# Side-chain replacements in a minibinder for a DUF4388 domain

The starting design is a helical minibinder of 78 residues, set against a DUF4388 domain-containing protein from Gemmatimonadota. Every structure and binding outcome described here is computed rather than measured.

Target: MPQPYISDSANLYRIETTRKAVILTMLGGEELRGNVFIHFSSYRPFELEDVSELLNADTPFFPLELENSEVILVSKERVAEAAADRGGDTSDQPPREEQTPTALLQVVLVGGEVRLGSIRLDAPPARARVLDYLNALTSRFLTLYTSNDARLINRSLIDRVRPLD

Starting binder: SEEEEEDAELRGMSPEELAAAIERYIETEAVKTNPNLSSALREIAELLRKDGSVKSEARFAFRQLRRKVQREIERRRQ

The predicted pose of the binder on its target:
Amino acid sequence: MPQPYISDSANLYRIETTRKAVILTMLGGEELRGNVFIHFSSYRPFELEDVSELLNADTPFFPLELENSEVILVSKERVAEAAADRGGDTSDQPPREEQTPTALLQVVLVGGEVRLGSIRLDAPPARARVLDYLNALTSRFLTLYTSNDARLINRSLIDRVRPLD
Amino acid sequence: SEEEEEDAELRGMSPEELAAAIERYIETEAVKTNPNLSSALREIAELLRKDGSVKSEARFAFRQLRRKVQREIERRRQ
């Protein structure tokens, strides 16, 4: 088990060994499969960051380890979508997310592709909360959740959103 | 659990079977009297029939809408 970090160099060493599989769809349509490198979260002490946090950080590039072990540097603004397992568990238990307000969305992308999933709301429910959430979004990617997956969608590619619930 | 059995049944359906299940659910009183919900479910079913590769997402969306309907029914009884 990795030990708690006491320095930046220890953190960098751990990120060189912690990998998370993702599938990227680039703006040109190309699909890239590989691993991103996971650090400890800047926002949740003692937890590893998730892919959403990694890709929504301010840095414009990130390394991707391809299936042939080559590492390439990918521009975040050229990523249309990213998909990753949530690391979440079990169809047998209600996820903890059921205790957090969510909204189910239909998201239509430029070009007509459709995605379905939920966003996590962080304030008490109100009728216009999806619009307020979208208008307050400062991150590059909108994160949609399903039972087992997270899908990150470059918000610049979102044509329209229909709340389904 | 009951939700586990429903999810397992839905997971086993083809995209066409799932679309048909959604269309049947639209006809229930809880949904039929709710135009926004009916429209949302109909669009999910239509998407499934057009592009079966969205089955997993559609199954998730269908389950979520049923849960919200059930919670609303329970809220009104209280």
């Amino acid at each position: 088990m990795p030990q708690p970090y006491i320095s930046d160099s220890a953190n960098l060493y751990r990120i060189e060994t912690t990998r998370k599989a993702v599938i990227l769809t680039m703006l040109g349509g190309e699909e890239l499969r590989g691993n991103v490198f996971i650090h400890f979260s800047s926002y949740r002490p003692f937890e590893l960051e998730d892919v959403s946090e990694l890709l929504n950080a301010d840095t414009p590039f990130f390394p991707l380890e391809l299936e042939n072990s080559e590492v390439i540097l990918v521009s975040k603004e050229r990523v249309a979508e990213a998909a990753a397992d949530r690391g979440g568990d079990t169809s047998d238990q209600p996820p903890r997310e059921e205790q957090t307000p969510t909204a189910l969305l239909q998201v239509v992308l430029v070009g007509g592709e459709v995605r379905l999933g939920s966003i996590r709301l962080d304030a008490p429910p109100a009728r216009a909360r999806v619009l307020d959430y979208l208008n307050a979004l400062t991150s590059r990617f909108l994160t949609l959740y399903t039972s087992n997956d997270a899908r990150l969608i470059n918000r610049s590619l979102i044509d329209r959103v229909r709340p389904l619930d | 659990s009951e939700e586990e059995e429903e999810d397992a049944e839905l997971r086993g359906m083809s995209p066409e079977e799932l679309a048909a299940a959604i269309e049947r659910y639209i006809e229930t009183e809880a949904v039929k009297t709710n135009p926004n919900l009916s429209s949302a479910l109909r669009e999910i079913a239509e998407l499934l029939r057009k592009d079966g590769s969205v089955k997993s997402e559609a199954r998730f969306a269908f389950r979520q809408l049923r849960r919200k309907v059930q919670r609303e029914i329970e809220r009104r009884r209280q």

The binder rests its fourth and fifth helices on the target's strands and neighboring loops. Binder A40, I44, L47, F60, A61 and L65 provide nonpolar contact, while E43 and E57 form salt bridges with target R162 and R151, respectively. Each candidate is built from the current lead, initially this design, and compared with it. All replacements are in the binder.

## E43→P/R67→F

E43, in helix 4, hydrogen-bonds to target Q106 and pairs with R162. R67, in helix 5, pairs with target E98. Incorporating E43→P/R67→F is predicted to reduce affinity sharply, and no reliable bound arrangement emerges. Neither new side chain can form a salt bridge, and proline may also distort the helix.

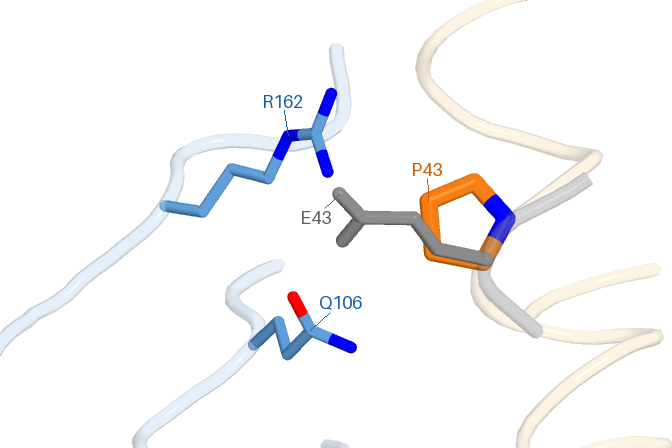
E43→P beside target Q106 and R162, with the old side chain gray, the new one orange and target residues blue. Throughout, dashed lines are the polar contacts of just the one model drawn; the description keeps to bonds found in a majority of the models.

## A61→W/L65→I

Both helix 5 residues lie against target L104, and L65 also reaches D165. This variant is modelled to bind far more weakly, with its placement uncertain. Tryptophan may be too large for the space that alanine occupies.

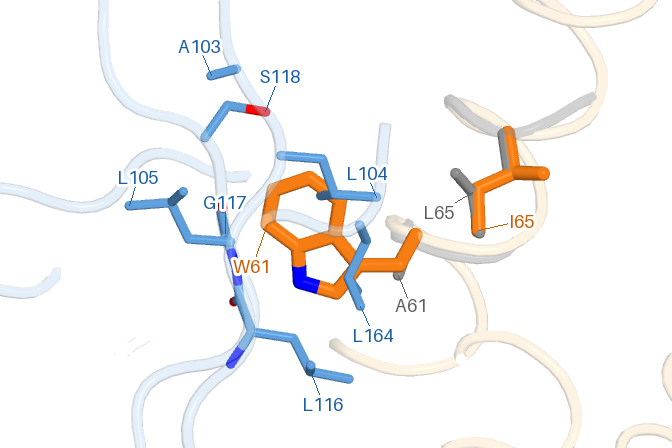
A61→W/L65→I laid onto the earlier design's pose, near target L104, L116 and L164.

## E4→I/A61→K

E4, in helix 1, has no lasting target contact, while A61 meets target L104. With E4→I/A61→K, predicted affinity falls steeply and the complex cannot be modelled with confidence. A long, charged lysine plausibly suits this leucine-lined spot poorly.

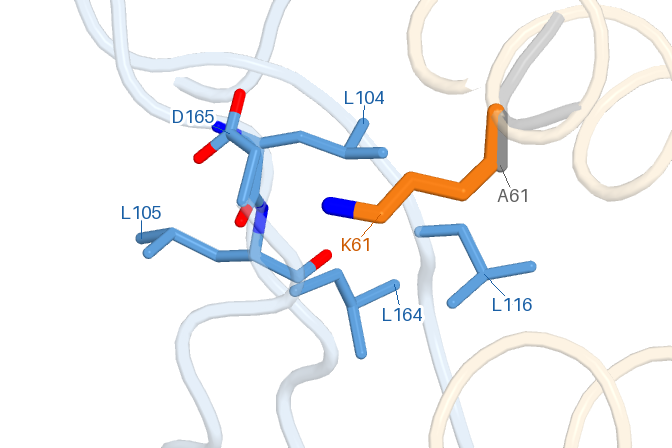
A61→K laid onto the earlier design's pose, near target L104, L116 and L164.

## S39→R/E57→D

S39, in helix 4, hydrogen-bonds to target R162. E57, in helix 5, pairs with target R151, lies against L116 and hydrogen-bonds to its backbone. Incorporating S39→R/E57→D is expected to reduce affinity.

R39 brings positive charge near target R162. The shorter D57 keeps the salt bridge and packing but loses the backbone bond. The binder shifts, and its R63 loses a hydrogen bond to target S147. Repulsion and shorter reach may both contribute.

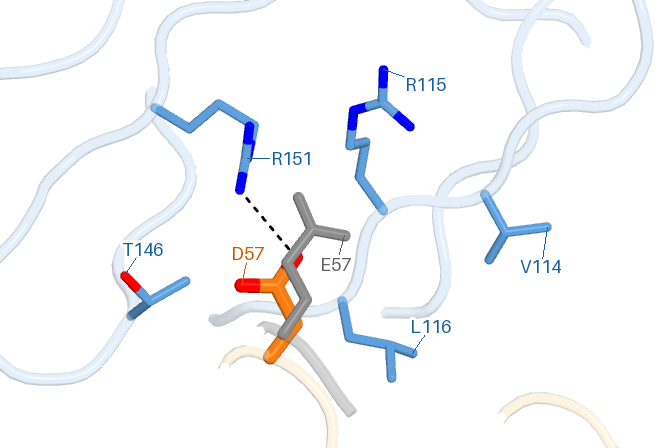
E57→D beside target L116 and R151.

## E16→A/F60→Y

E16, in helix 2, makes no sustained target contact. F60, in helix 5, nestles among target L104, G117, S118, Y145, T146 and S147. This variant is predicted to bind better and becomes the current lead.

Y60 keeps most of that packing and adds a hydrogen bond to target S118, although its Y145 contact lapses, as does binder K68's contact with target D165. A16 remains uninvolved. A hydroxyl suited to the site's polar edge is the likeliest explanation, though it is not tested alone.

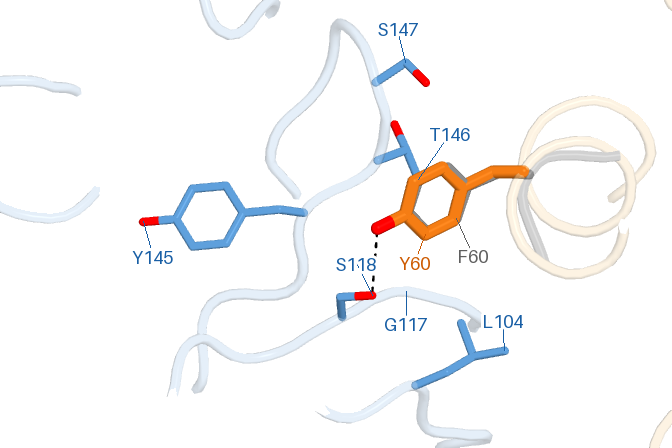
F60→Y among target L104, S118, Y145 and S147.

## L47→F/E57→A

In the current lead, L47 of helix 4 touches target V114 and L116, while E57 lies against target R115 and L116 and pairs with R151. With L47→F/E57→A, computed affinity drops greatly.

F47 retains only target V114, and A57 merely grazes L116 and T146. Binder K68 regains target D165, but this apparently cannot offset the missing salt bridge and thinner packing.

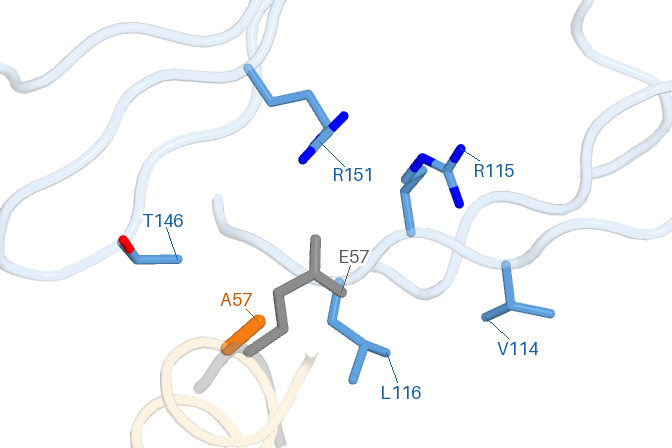
E57→A beside target R115, L116 and R151.

## E6→L/L47→V

E6, in helix 1, has no persistent target partner, and L47 spans target V114 and L116. Incorporating E6→L/L47→V is predicted to boost affinity. This candidate becomes the current lead, carrying A16 and Y60 forward.

L6 makes no steady contact, and V47 touches only target V114. Binder D51 no longer lies close to the like-charged target E113. That relief might help, but it also occurs with L47→F/E57→A, so the contacts do not fully explain the gain.

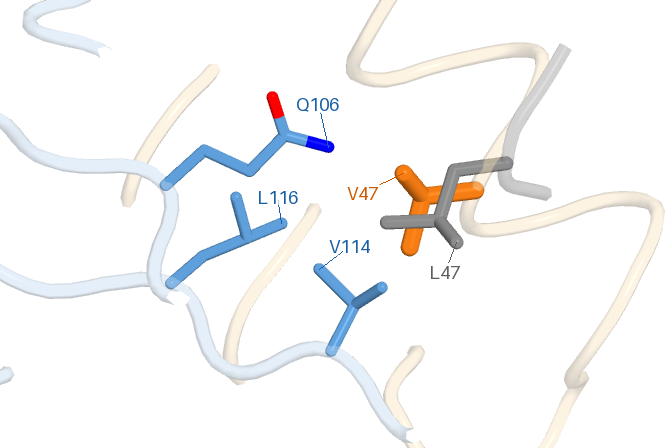
L47→V beside target Q106, V114 and L116.

## V54→R/Q64→T

V54, in a loop, brushes target V114, and Q64 of helix 5 brushes target E97 and L104. This variant is modelled to bind less well.

R54 hydrogen-bonds to the backbone of target V114 but presses against positive R115, while T64 meets target L104. The binder shifts: V47 gains target L116, E43 loses packing against R162, and E57 loses its bridge to R151. The new contacts seem not to repay the disturbance.

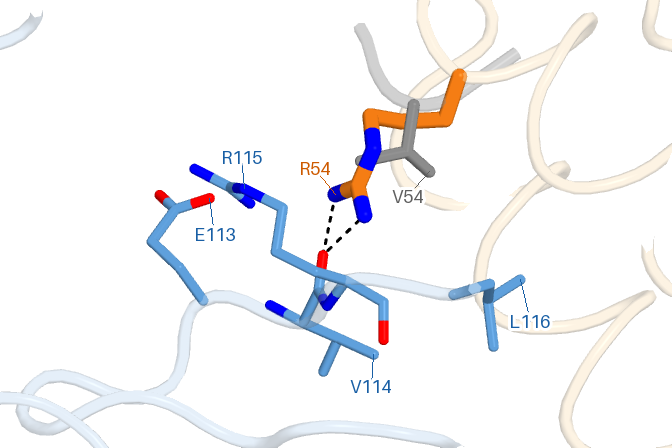
V54→R beside target V114 and R115.

## E43→Y/L65→S

E43 engages target Q106 and R162, and L65 covers target L104 and D165. With E43→Y/L65→S, predicted affinity is much lower, and no dependable docking is found. Tyrosine lacks the charge to pair with arginine and serine offers little nonpolar surface, so either could be responsible.

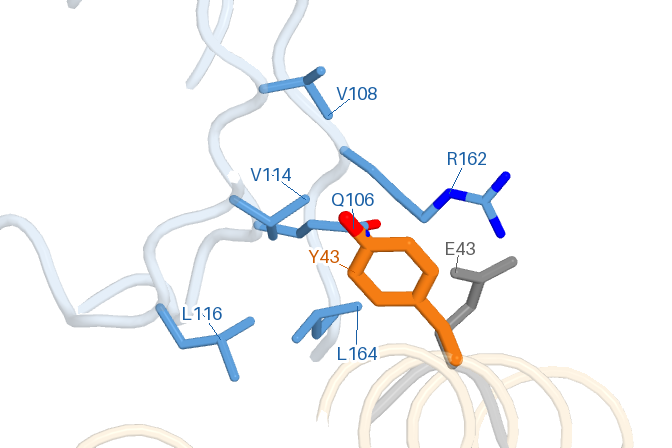
E43→Y laid onto the earlier design's pose, near target Q106 and R162.

## R63→M/L65→I

R63, in helix 5, now forms a salt bridge with target D92, while L65 touches target L104 and D165. Incorporating R63→M/L65→I is expected to reduce affinity.

M63 finds no stable partner. I65 keeps target L104 but releases D165, which pairs with binder K68. Losing the D92 bridge is a plausible cost. Because I65 permits a bound arrangement here, tryptophan looks the likelier problem in A61→W/L65→I.

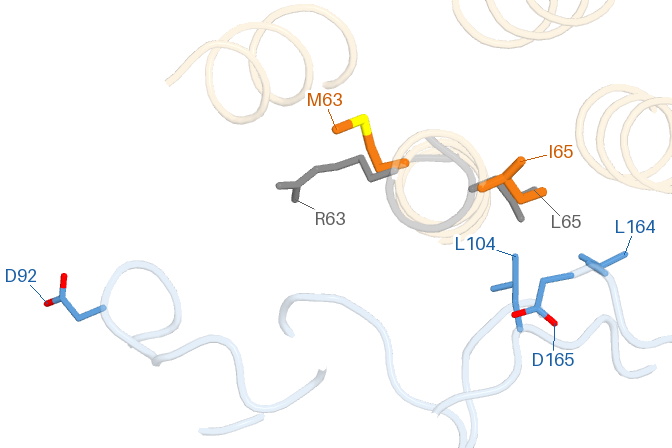
R63→M/L65→I near target D92, L104 and D165.

## S39→Q/A61→V

S39 now only skims target R162, and A61 rests on target L104. This variant is predicted to bind about as well as the current lead, which is retained.

Q39 has no steady contact, and V61 reaches target L116, G117 and L164. Binder Q64 gains target L104, but Y60 loses it, and E43 loses its hydrogen bond to Q106. Gains and losses appear to cancel, suggesting room for a modest nonpolar side chain at 61.

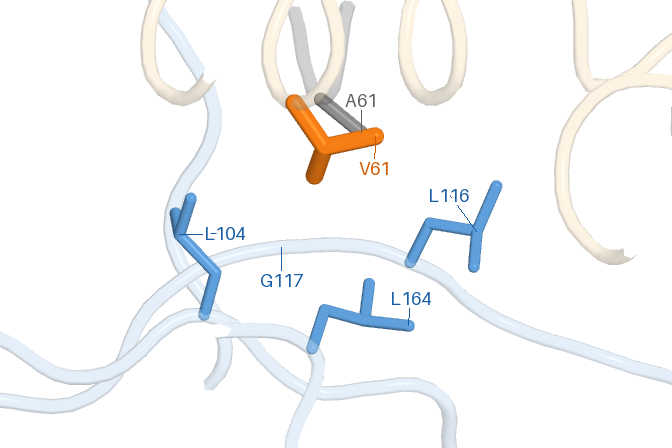
A61→V among target L104, L116, G117 and L164.

## K55→Y/S56→W

In helix 5, K55 has no regular target contact and S56 lightly touches target D89. With K55→Y/S56→W, computed affinity decreases markedly.

Y55 finds no partner, while W56 lies against target R86. These contacts do not explain so large a loss, though two bulky rings might unsettle the start of the helix.

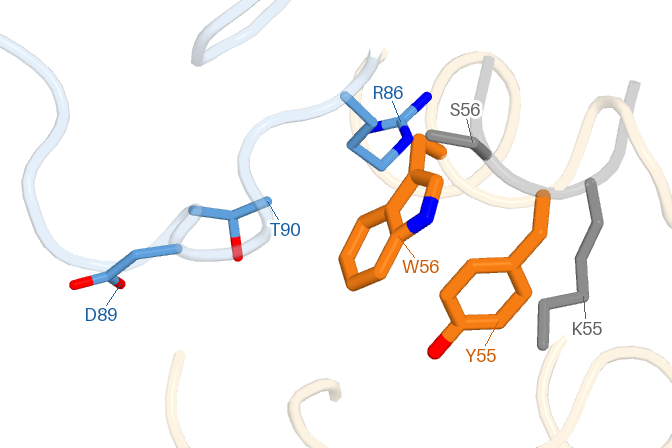
K55→Y/S56→W near target R86, D89 and T90.

## I44→F/S56→A

I44, in helix 4, sits against target L164, and S56 grazes target D89. Incorporating I44→F/S56→A is predicted to reduce affinity severely, leaving the binding geometry unresolved. Phenylalanine may crowd the interface. However, both candidates that replace S56 fare badly, so the serine may matter too.

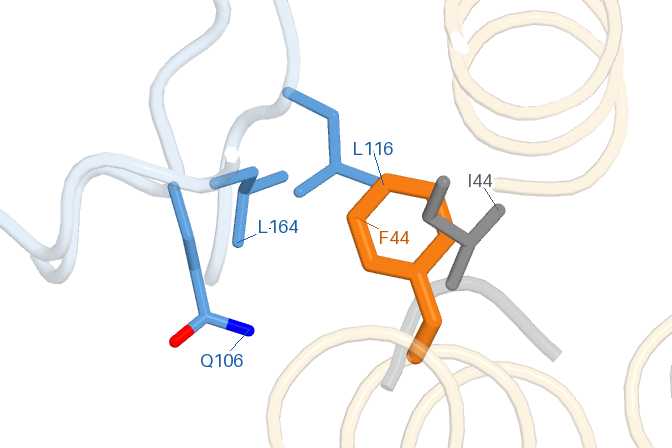
I44→F beside target Q106, L116 and L164.

## E57→W/R63→K

E57 contacts target R115, the backbone and side chain of L116, and R151. R63 pairs with target D92. This variant is modelled to bind far worse, without a trustworthy placement. Lysine preserves the charge at 63, so suspicion falls mainly on exchanging the acid at 57 for a bulky ring.

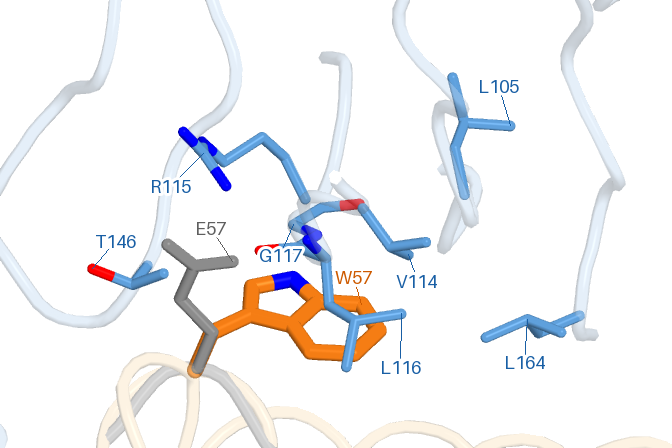
E57→W laid onto the earlier design's pose, near target R115, L116 and T146.

## A40→V/A58→M

A40, in helix 4, abuts target L164, while A58, in helix 5, just reaches target L116. With A40→V/A58→M, expected affinity falls heavily and no convincing complex forms. Both replacements add bulk, which may prevent the helices from seating closely.

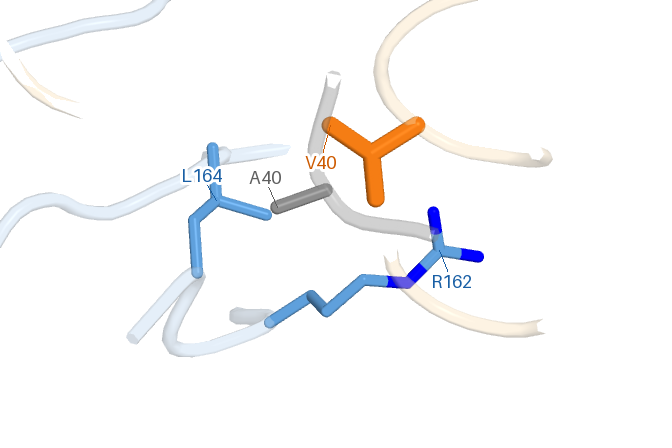
A40→V beside target R162 and L164.

## E43→Q/E57→Y

These glutamates pair with target R162 and R151, and also hydrogen-bond to target Q106 and the L116 backbone, respectively. Incorporating E43→Q/E57→Y is predicted to reduce affinity greatly, with no well-defined binding position. Both side chains can still hydrogen-bond, but neither is charged, which points to the lost salt bridges or tyrosine's bulk.

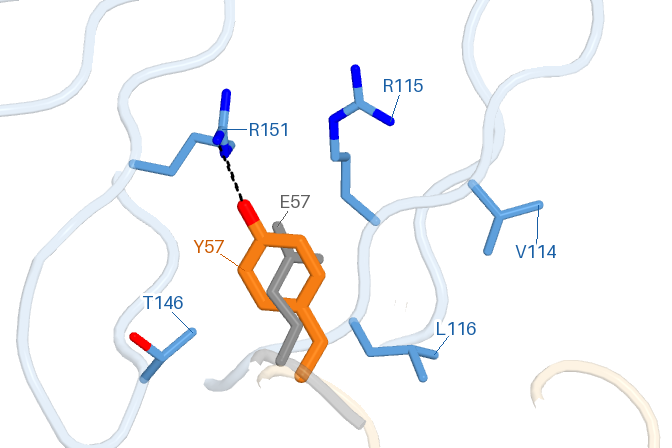
E57→Y beside target R115, L116 and R151.

## What the target wants from a binder

The best design carries E6→L/E16→A/L47→V/F60→Y. It has a confidently modelled interface and is predicted to bind far better than the starting design.

Final binder: SEEEELDAELRGMSPAELAAAIERYIETEAVKTNPNLSSALREIAEVLRKDGSVKSEARYAFRQLRRKVQREIERRRQ

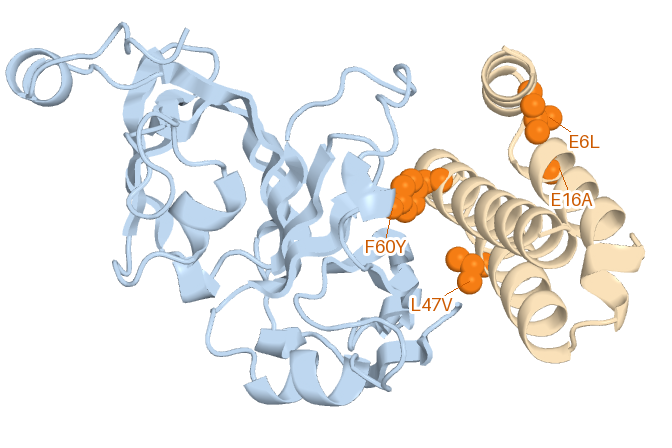
The whole final complex, with the target pale blue, the binder pale orange and side chains that differ from the start as orange spheres.

The predictions favor a closely fitted nonpolar center with complementary charges around it. Binder position 60 suits tyrosine, which packs from target L104 across to S147 and hydrogen-bonds to S118. Small or aliphatic binder residues complete the center: A40 and I44 on target L164, V47 on V114, and A61 and L65 on L104.

Glutamate is favored at binder 43 and 57, opposite target R162 and R151. Every candidate that replaces either is predicted to bind worse, although each also carries a second replacement. Binder R63 and R67 supply positive partners for target D92 and E97.

The models argue against large side chains at binder 44 and 61, enlarging 40 and 58 together, and replacing S56. They also disfavor arginine at 39 or 54, beside the target's own arginines. Because replacements are tested in pairs, these preferences remain inferences.